# Designing a nanobody against CRISPR-associated protein Csx16

Target, Csx16 from Betaproteobacteria: MKTYLITRHPGAVAWFQQQGIQIDQHLPHLNAAQIAPQDKVYGSLPIHLAAQICAIGAEYWHLSLDMPPQLRGQELSATQLNTINARLERFVVTSP

Starting nanobody, numbered sequentially along the chain: QVQLVETGGGLVQAGGSLRLSCAASGNVYSIYNAGWYRQAPGKQRELVAAIYSDGSTKYADSVQGRFTISRDNAKNAVYLQMNSLTPEDTAVYFCNALIRISRDRLILRPYWGQGTQVTVSS

Here is the predicted structure of the unmutated complex.
């Protein structure tokens, strides 16, 4: 079992590091060929990529944020992520 | 609201042992992952040991074979047994944990304790 962080946002990478969350590999983009059943994937992925991870048999853990409208589209620091309730939330996503 | 409180620090002579405890209190459904970090004066905080939800563990090379992380899920507690201590182990030790805060959903939040001082004299 391996743990991946999939994100291009430096603030998210810093947040995981500051919070002591262990990551085996950080990737800027999903490489589904590397993901095996029972792996853990942290990120803020589009719904269809989250569905792909779940179909492989891996766990998807969403970095959930209570994003106020005035901050949308901005690169946020790890400190700012804490102020908007950053948390890890498990989702199971399927396609019919 | 969750608090992590470390206890068991203190002054010990080289070669001695200490056992650190970290108790999670407040709105804690369970401890998912936990770890111990340390920070010596003028140095960056470093991972010492971690214990994961599947029971697996990880140790810094400098403490491998001397330190043991464990947990008691019934008490929402995490422990660090430190043996064969040297002055280079002197630091503030911090407990860190991912806490499941929801009965109904898998939601994890990270927390840090306030730290406990460990001083190893020669």
């Amino acid at each position: 079992m391996k743990t991946y962080l999939i994100t291009r946002h430096p603030g998210a990478v810093a947040w995981f590091q500051q919070q002591g969350i262990q990551i085996d590999q950080h990737l800027p983009h999903l490489n589904a060929a590397q993901i095996a059943p029972q792996d853990k994937v942290y990120g803020s992925l589009p719904i269809h990529l989250a569905a792909q991870i779940c179909a492989i048999g891996a766990e998807y853990w969403h970095l959930s944020l209570d994003m106020p409208p005035q901050l949308r589209g901005q690169e946020l620091s790890a400190t700012q992520l804490n102020t908007i309730n950053a948390r890890l939330e498990r989702f199971v996503v399927t396609s019919p | 609201q969750v608090q992590l409180v470390e206890t068991g620090g203190g002054l010990v002579q080289a070669g001695g042992s200490l056992r650190l405890s970290c108790a999670a209190s407040g709105n804690v459904y369970s401890i998912y992952n936990a770890g111990w970090y340390r920070q010596a004066p003028g140095k960056q905080r470093e991972l010492v040991a971690a214990i994961y939800s599947d029971g697996s563990t990880k140790y810094a090379d400098s403490v491998q074979g001397r330190f043991t992380i464990s947990r008691d899920n019934a008490k929402n507690a995490v422990y660090l047994q430190m043996n064969s201590l040297t002055p280079e182990d002197t630091a503030v030790y911090f407990c860190n944990a991912l806490i499941r805060i929801s009965r109904d959903r898998l939601i994890l939040r990270p927390y840090w304790g306030q730290g406990t001082q460990v001083t190893v004299s020669s």

All structures here are computer models, and the effects on binding are predicted from them rather than measured.

## Tyr52Leu

Q: What happens when Tyr52Leu puts a smaller, aliphatic side chain in the binder's CDR2 loop?

A: The variant is expected to be a much stronger binder and becomes the parent sequence. Tyr52 rests against target Gln22, while leucine touches both Gln22 and Met1. Binder Tyr32 also gains packing against target Lys40 and a hydrogen bond to Glu59, and binder Leu47 meets target Gln22. Leucine may simply fit better beside the nonpolar methionine.

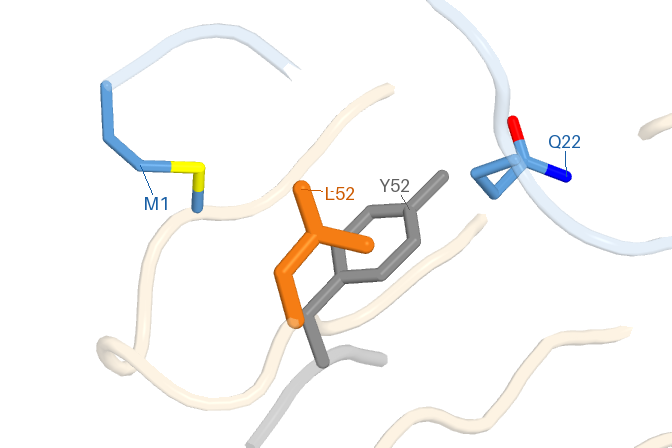
Tyr52Leu, with the old side chain in gray, the new one in orange, and target Met1 and Gln22 in blue. These views use one predicted model apiece and draw its polar contacts as dashes; the text follows the consensus of the predictions, so the two can differ.

## Asp54Ser

Q: How does removing a CDR2 charge with Asp54Ser affect binding?

A: A much weaker binder is expected, so Asp54 stays. Aspartate lies against target Met1, whereas serine makes no lasting contact. The newly gained contacts of binder Tyr32 and Leu47 also disappear. Serine may be too small to support this edge of the interface unaided.

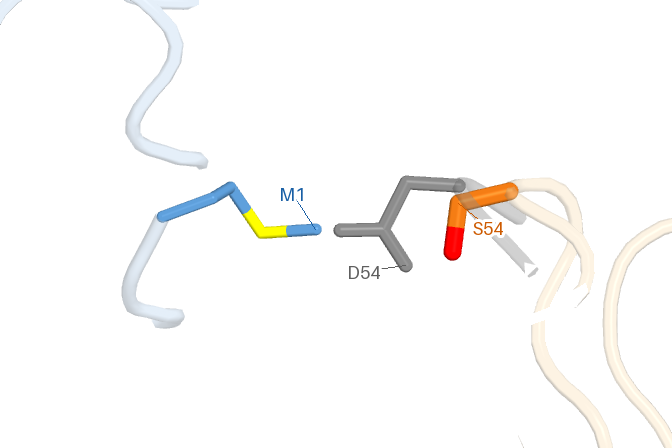
Asp54Ser beside target Met1.

## Pro110Ile

Q: What does Pro110Ile, which trades a ring for a branched chain in CDR3, do?

A: It is expected to give a much weaker binder and is dropped. Pro110 nestles against target Trp15, Gln19 and Ile21. The variant cannot be placed reliably on the target, so its contacts are unknown. Proline plausibly offers both a compact packing surface and a restraint on the loop's shape.

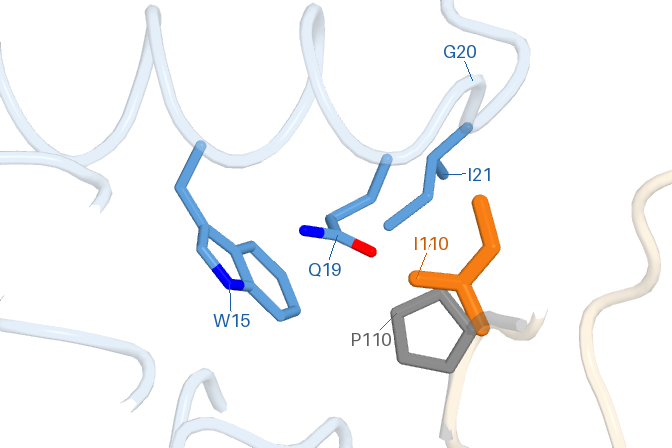
Pro110Ile overlaid on the parent's pose, near target Trp15, Gln19, Gly20 and Ile21.

## Asp54Arg

Q: What follows from reversing a CDR2 charge with Asp54Arg?

A: Predicted binding is about the same, and the parent sequence is kept. Arginine preserves the contact with target Met1, adding a hydrogen bond to the Gln38 backbone and a salt bridge with Glu59. However, it approaches the positive target Lys40, while binder Tyr32 and Leu52 lose some contacts. These gains and costs may cancel.

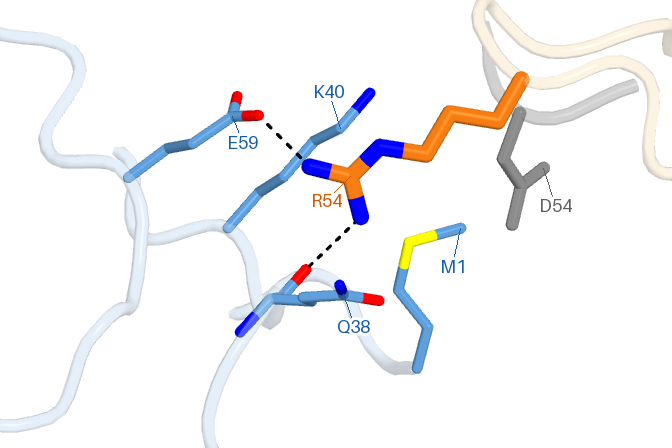
Asp54Arg among target Met1, Gln38, Lys40 and Glu59.

## Leu98Ile

Q: How does the isomer replacement Leu98Ile fare in CDR3?

A: This variant is expected to be a much weaker binder, and leucine is retained. Leu98 sits against the hydrophobic target residues Ile21 and Leu88. No dependable binding arrangement emerges for isoleucine. Because the two are similarly nonpolar, the likely problem is shape: isoleucine branches closer to the backbone.

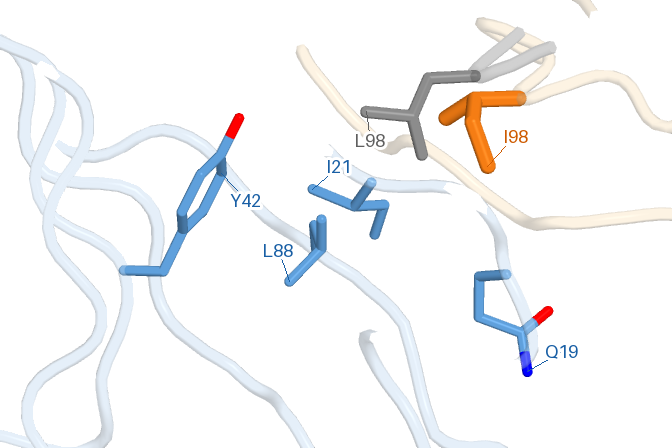
Leu98Ile with target Gln19, Ile21, Tyr42 and Leu88.

## Ile107Met

Q: What is the effect of Ile107Met, which brings an unbranched side chain to CDR3?

A: The expected result is a much weaker binder, which is set aside. Both side chains lie against target Arg87 and Glu89, so the local contacts do not explain the drop. Farther away, binder Trp112 gains packing against target Gln18, but binder Tyr32 loses its hold on target Lys40 and Glu59.

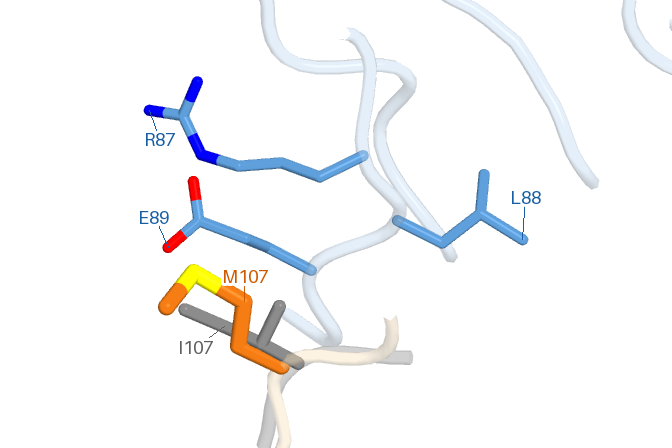
Ile107Met alongside target Arg87, Leu88 and Glu89.

## Ser53Asp + Asp54Ser

Q: What if Ser53Asp + Asp54Ser moves the negative charge one place along CDR2?

A: The pair is expected to make a stronger binder and is carried forward. The hydrogen bond from Ser53 to target Lys40 becomes a salt bridge from Asp53. Ser54 only grazes target Met1, and binder Tyr32 and Leu52 give up some contacts. Since Asp54Ser alone is strongly unfavorable in the same parent, the benefit appears to come from Asp53, probably through charge pairing.

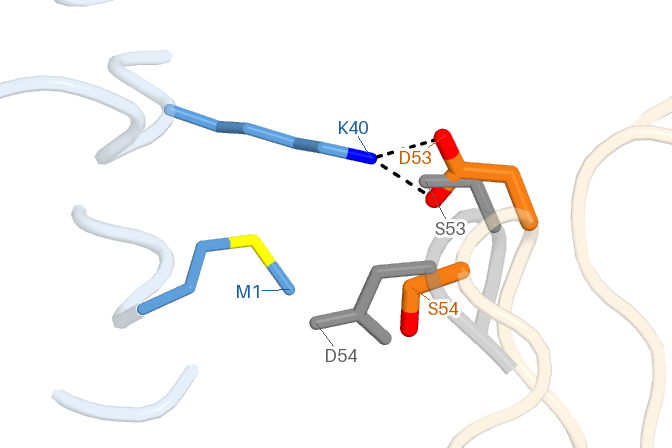
Ser53Asp + Asp54Ser near target Met1 and Lys40.

## Pro110Ile with the revised CDR2

Q: How does Pro110Ile behave in this new parent sequence?

A: Again it is expected to be a much weaker binder, so proline remains. Pro110 still meets target Trp15, Gln19 and Ile21, and the isoleucine variant still lacks a trustworthy placement. The repeat supports a preference for proline's ring here.

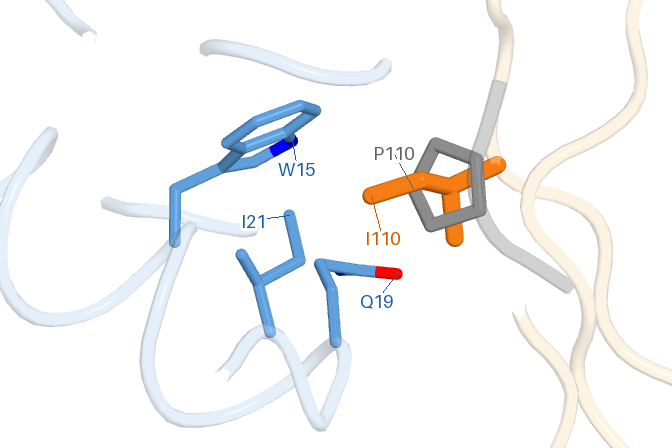
Pro110Ile with target Trp15, Gln19 and Ile21.

## Lys58Asp + Leu106Asp

Q: What comes of adding acids to CDR2 and CDR3 with Lys58Asp + Leu106Asp?

A: Binding is expected to be much weaker, and neither replacement is kept. Lys58 forms a salt bridge with target Asp24, whereas Asp58 merely brushes Gln22. Asp106 keeps leucine's packing against target Trp61 and Arg90 and its backbone hydrogen bond to Arg90. Elsewhere, binder Tyr32 gains contacts while Tyr37, Arg109 and Pro110 lose some. The broken salt bridge or the cost of pressing a charge against tryptophan could be responsible, but this variant cannot separate them.

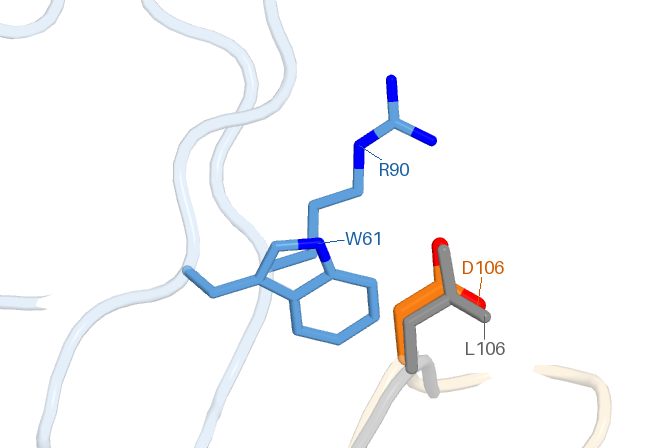
Leu106Asp beside target Trp61 and Arg90.

## Leu106Ile + Ile107Leu

Q: What happens when CDR3 neighbors trade identities in Leu106Ile + Ile107Leu?

A: The exchange is expected to yield a much weaker binder and is discarded. Position 106 still touches target Trp61 and Arg90, and position 107 still touches Arg87 and Glu89. Yet the binder shifts: its Leu98 now reaches target Gln19, its Tyr32 loses the hydrogen bond to Lys40, and its Tyr37 parts from Gly20. Altered branching may change how the whole nanobody sits, though neither replacement can be singled out.

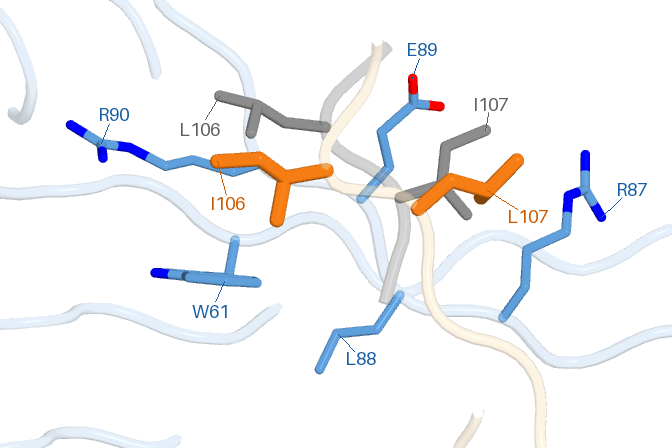
Leu106Ile + Ile107Leu along target Trp61, Arg87, Leu88, Glu89 and Arg90.

## Asn33Glu

Q: How does Asn33Glu, with its longer, acidic side chain in CDR1, change the picture?

A: A stronger binder is expected, and it becomes the parent sequence. Asn33 makes only glancing contact with target Tyr42. Glutamate lies against target Gln22 and hydrogen-bonds to its backbone. Binder Asn96 gains a hydrogen bond to the target Gly20 backbone, although binder Leu98, Pro110 and Trp112 lose some packing. The new polar contacts seem to outweigh those losses.

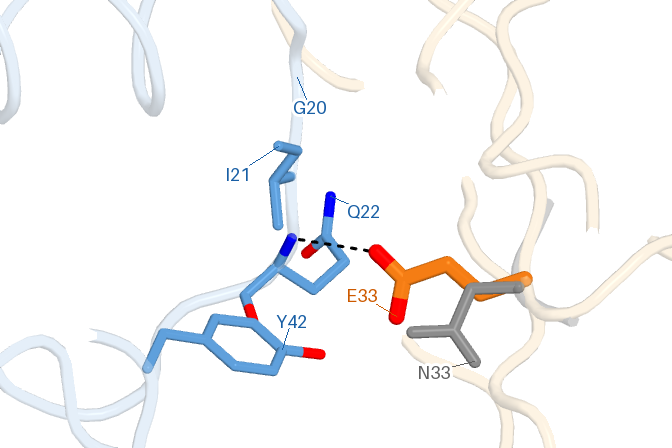
Asn33Glu near target Gly20, Ile21, Gln22 and Tyr42.

## Glu33Asp

Q: What does shortening that acid through Glu33Asp do?

A: The variant is expected to be a comparable binder, so Glu33 stays. Aspartate exchanges the contacts with target Gln22 for a salt bridge with Lys40. Binder Leu98 regains target Leu88, while binder Tyr32 loses its hydrogen bond to Lys40. Either acid apparently finds a useful partner.

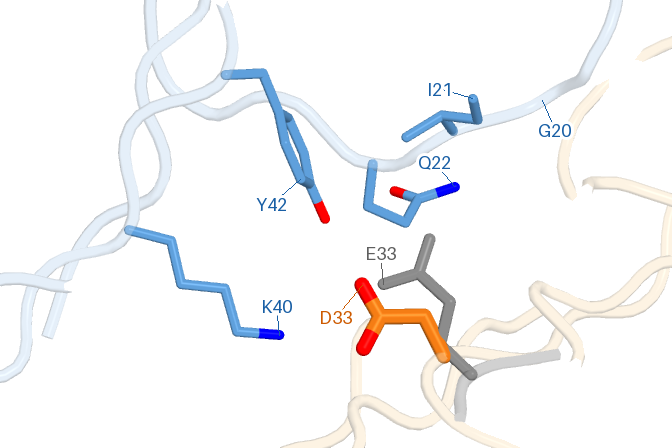
Glu33Asp with target Gly20, Ile21, Gln22, Lys40 and Tyr42.

## Arg105Leu

Q: How does Arg105Leu, a charged-to-nonpolar replacement in CDR3, turn out?

A: It is expected to be a much weaker binder and goes no further. Arg105 forms a salt bridge with target Glu89, which leucine cannot do. The variant's position on the target is uncertain, but losing that charge pair is a reasonable explanation.

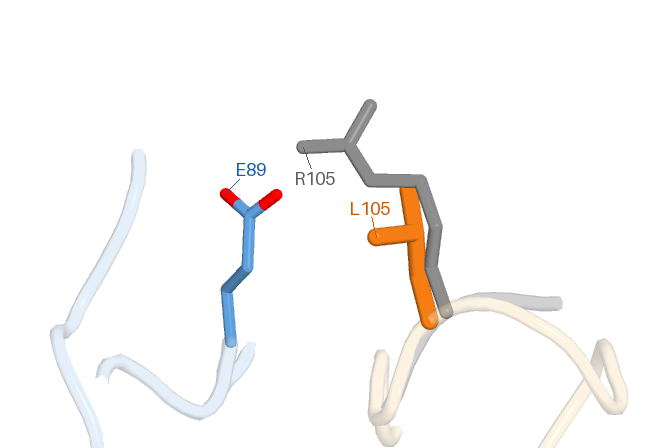
Arg105Leu superimposed on the parent's pose, beside target Glu89.

## Glu33Ser + Arg100Gln

Q: What results when Glu33Ser + Arg100Gln removes charges from CDR1 and CDR3?

A: Together they are expected to produce a much weaker binder, leaving the parent sequence unchanged. Ser33 contacts target Gly20, hydrogen-bonding to its backbone rather than that of Gln22. Binder Tyr37 and Ala50 also lose target Gln22, and binder Lys58 loses its salt bridge with Asp24. Neither residue at position 100 steadily touches the target. That points toward Ser33, but an indirect effect of Gln100 remains possible.

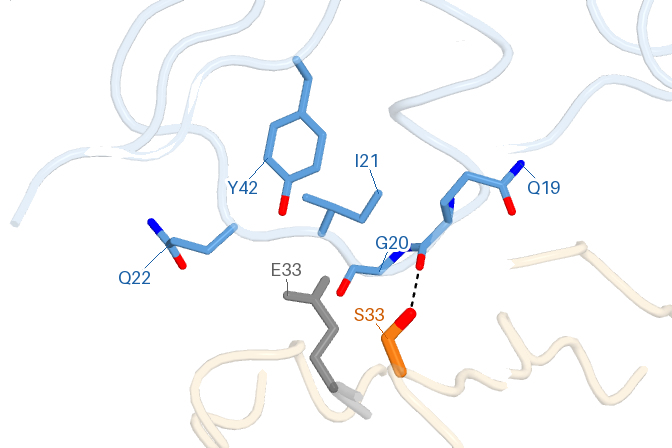
Glu33Ser among target Gln19, Gly20, Ile21, Gln22 and Tyr42.

## Ile107Arg

Q: What about adding a positive charge to CDR3 with Ile107Arg?

A: A weaker binder is expected, so isoleucine is kept. Arginine retains the packing against target Arg87 and Glu89 and adds a salt bridge with Glu89, but brings its charge close to Arg87. Repulsion, or the loss of isoleucine's shape, may outweigh the new attraction.

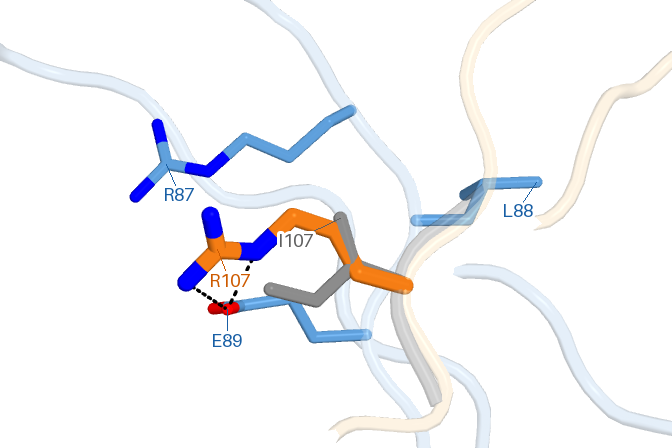
Ile107Arg next to target Arg87, Leu88 and Glu89.

## Lys58Arg

Q: How does Lys58Arg, exchanging one basic CDR2 residue for another, compare?

A: Binding is expected to be essentially unchanged, and lysine remains. Arginine keeps the salt bridge with target Asp24 and adds a hydrogen bond to Gln22. The positive charge probably matters more than which residue carries it.

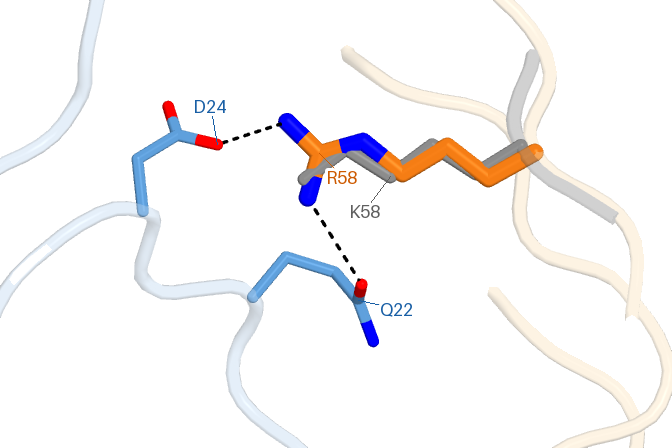
Lys58Arg with target Gln22 and Asp24.

## The resulting design

The best design carries Asn33Glu + Tyr52Leu + Ser53Asp + Asp54Ser. It is expected to be a much stronger binder than the starting nanobody, and its interface is modelled with confidence.

Final sequence: QVQLVETGGGLVQAGGSLRLSCAASGNVYSIYEAGWYRQAPGKQRELVAAILDSGSTKYADSVQGRFTISRDNAKNAVYLQMNSLTPEDTAVYFCNALIRISRDRLILRPYWGQGTQVTVSS

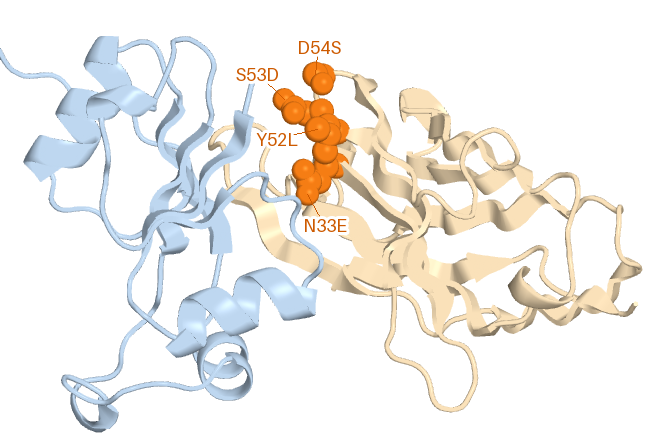
The final complex, with the target in pale blue, the binder in pale orange, and side chains that differ from the start as orange spheres.

## What Csx16 wants from a binder

The predictions favor preserving the CDR3 contacts. Binder Leu106 and Leu108 pack against target Trp61 and pair, backbone to backbone, with Arg90 and Leu88 of a target strand. Around them, the preferred residues are a positive Arg105 facing target Glu89, a branched Ile107 across Arg87 and Glu89, Leu98 against Ile21, and Pro110 against Trp15 and Gln19. Binder Tyr37, Asn96 and Trp112 hydrogen-bond to the target backbone from Gln18 to Gly20, though no variant tests them.

In CDR1 and CDR2, the predictions favor an acid at position 33, leucine at 52 beside target Gln22, aspartate at 53 facing Lys40, and lysine or arginine at 58 facing Asp24. They disfavor serine at 54 without Asp53, removing charges that pair with the target, and reshaping the nonpolar CDR3 side chains, even through replacements that look conservative.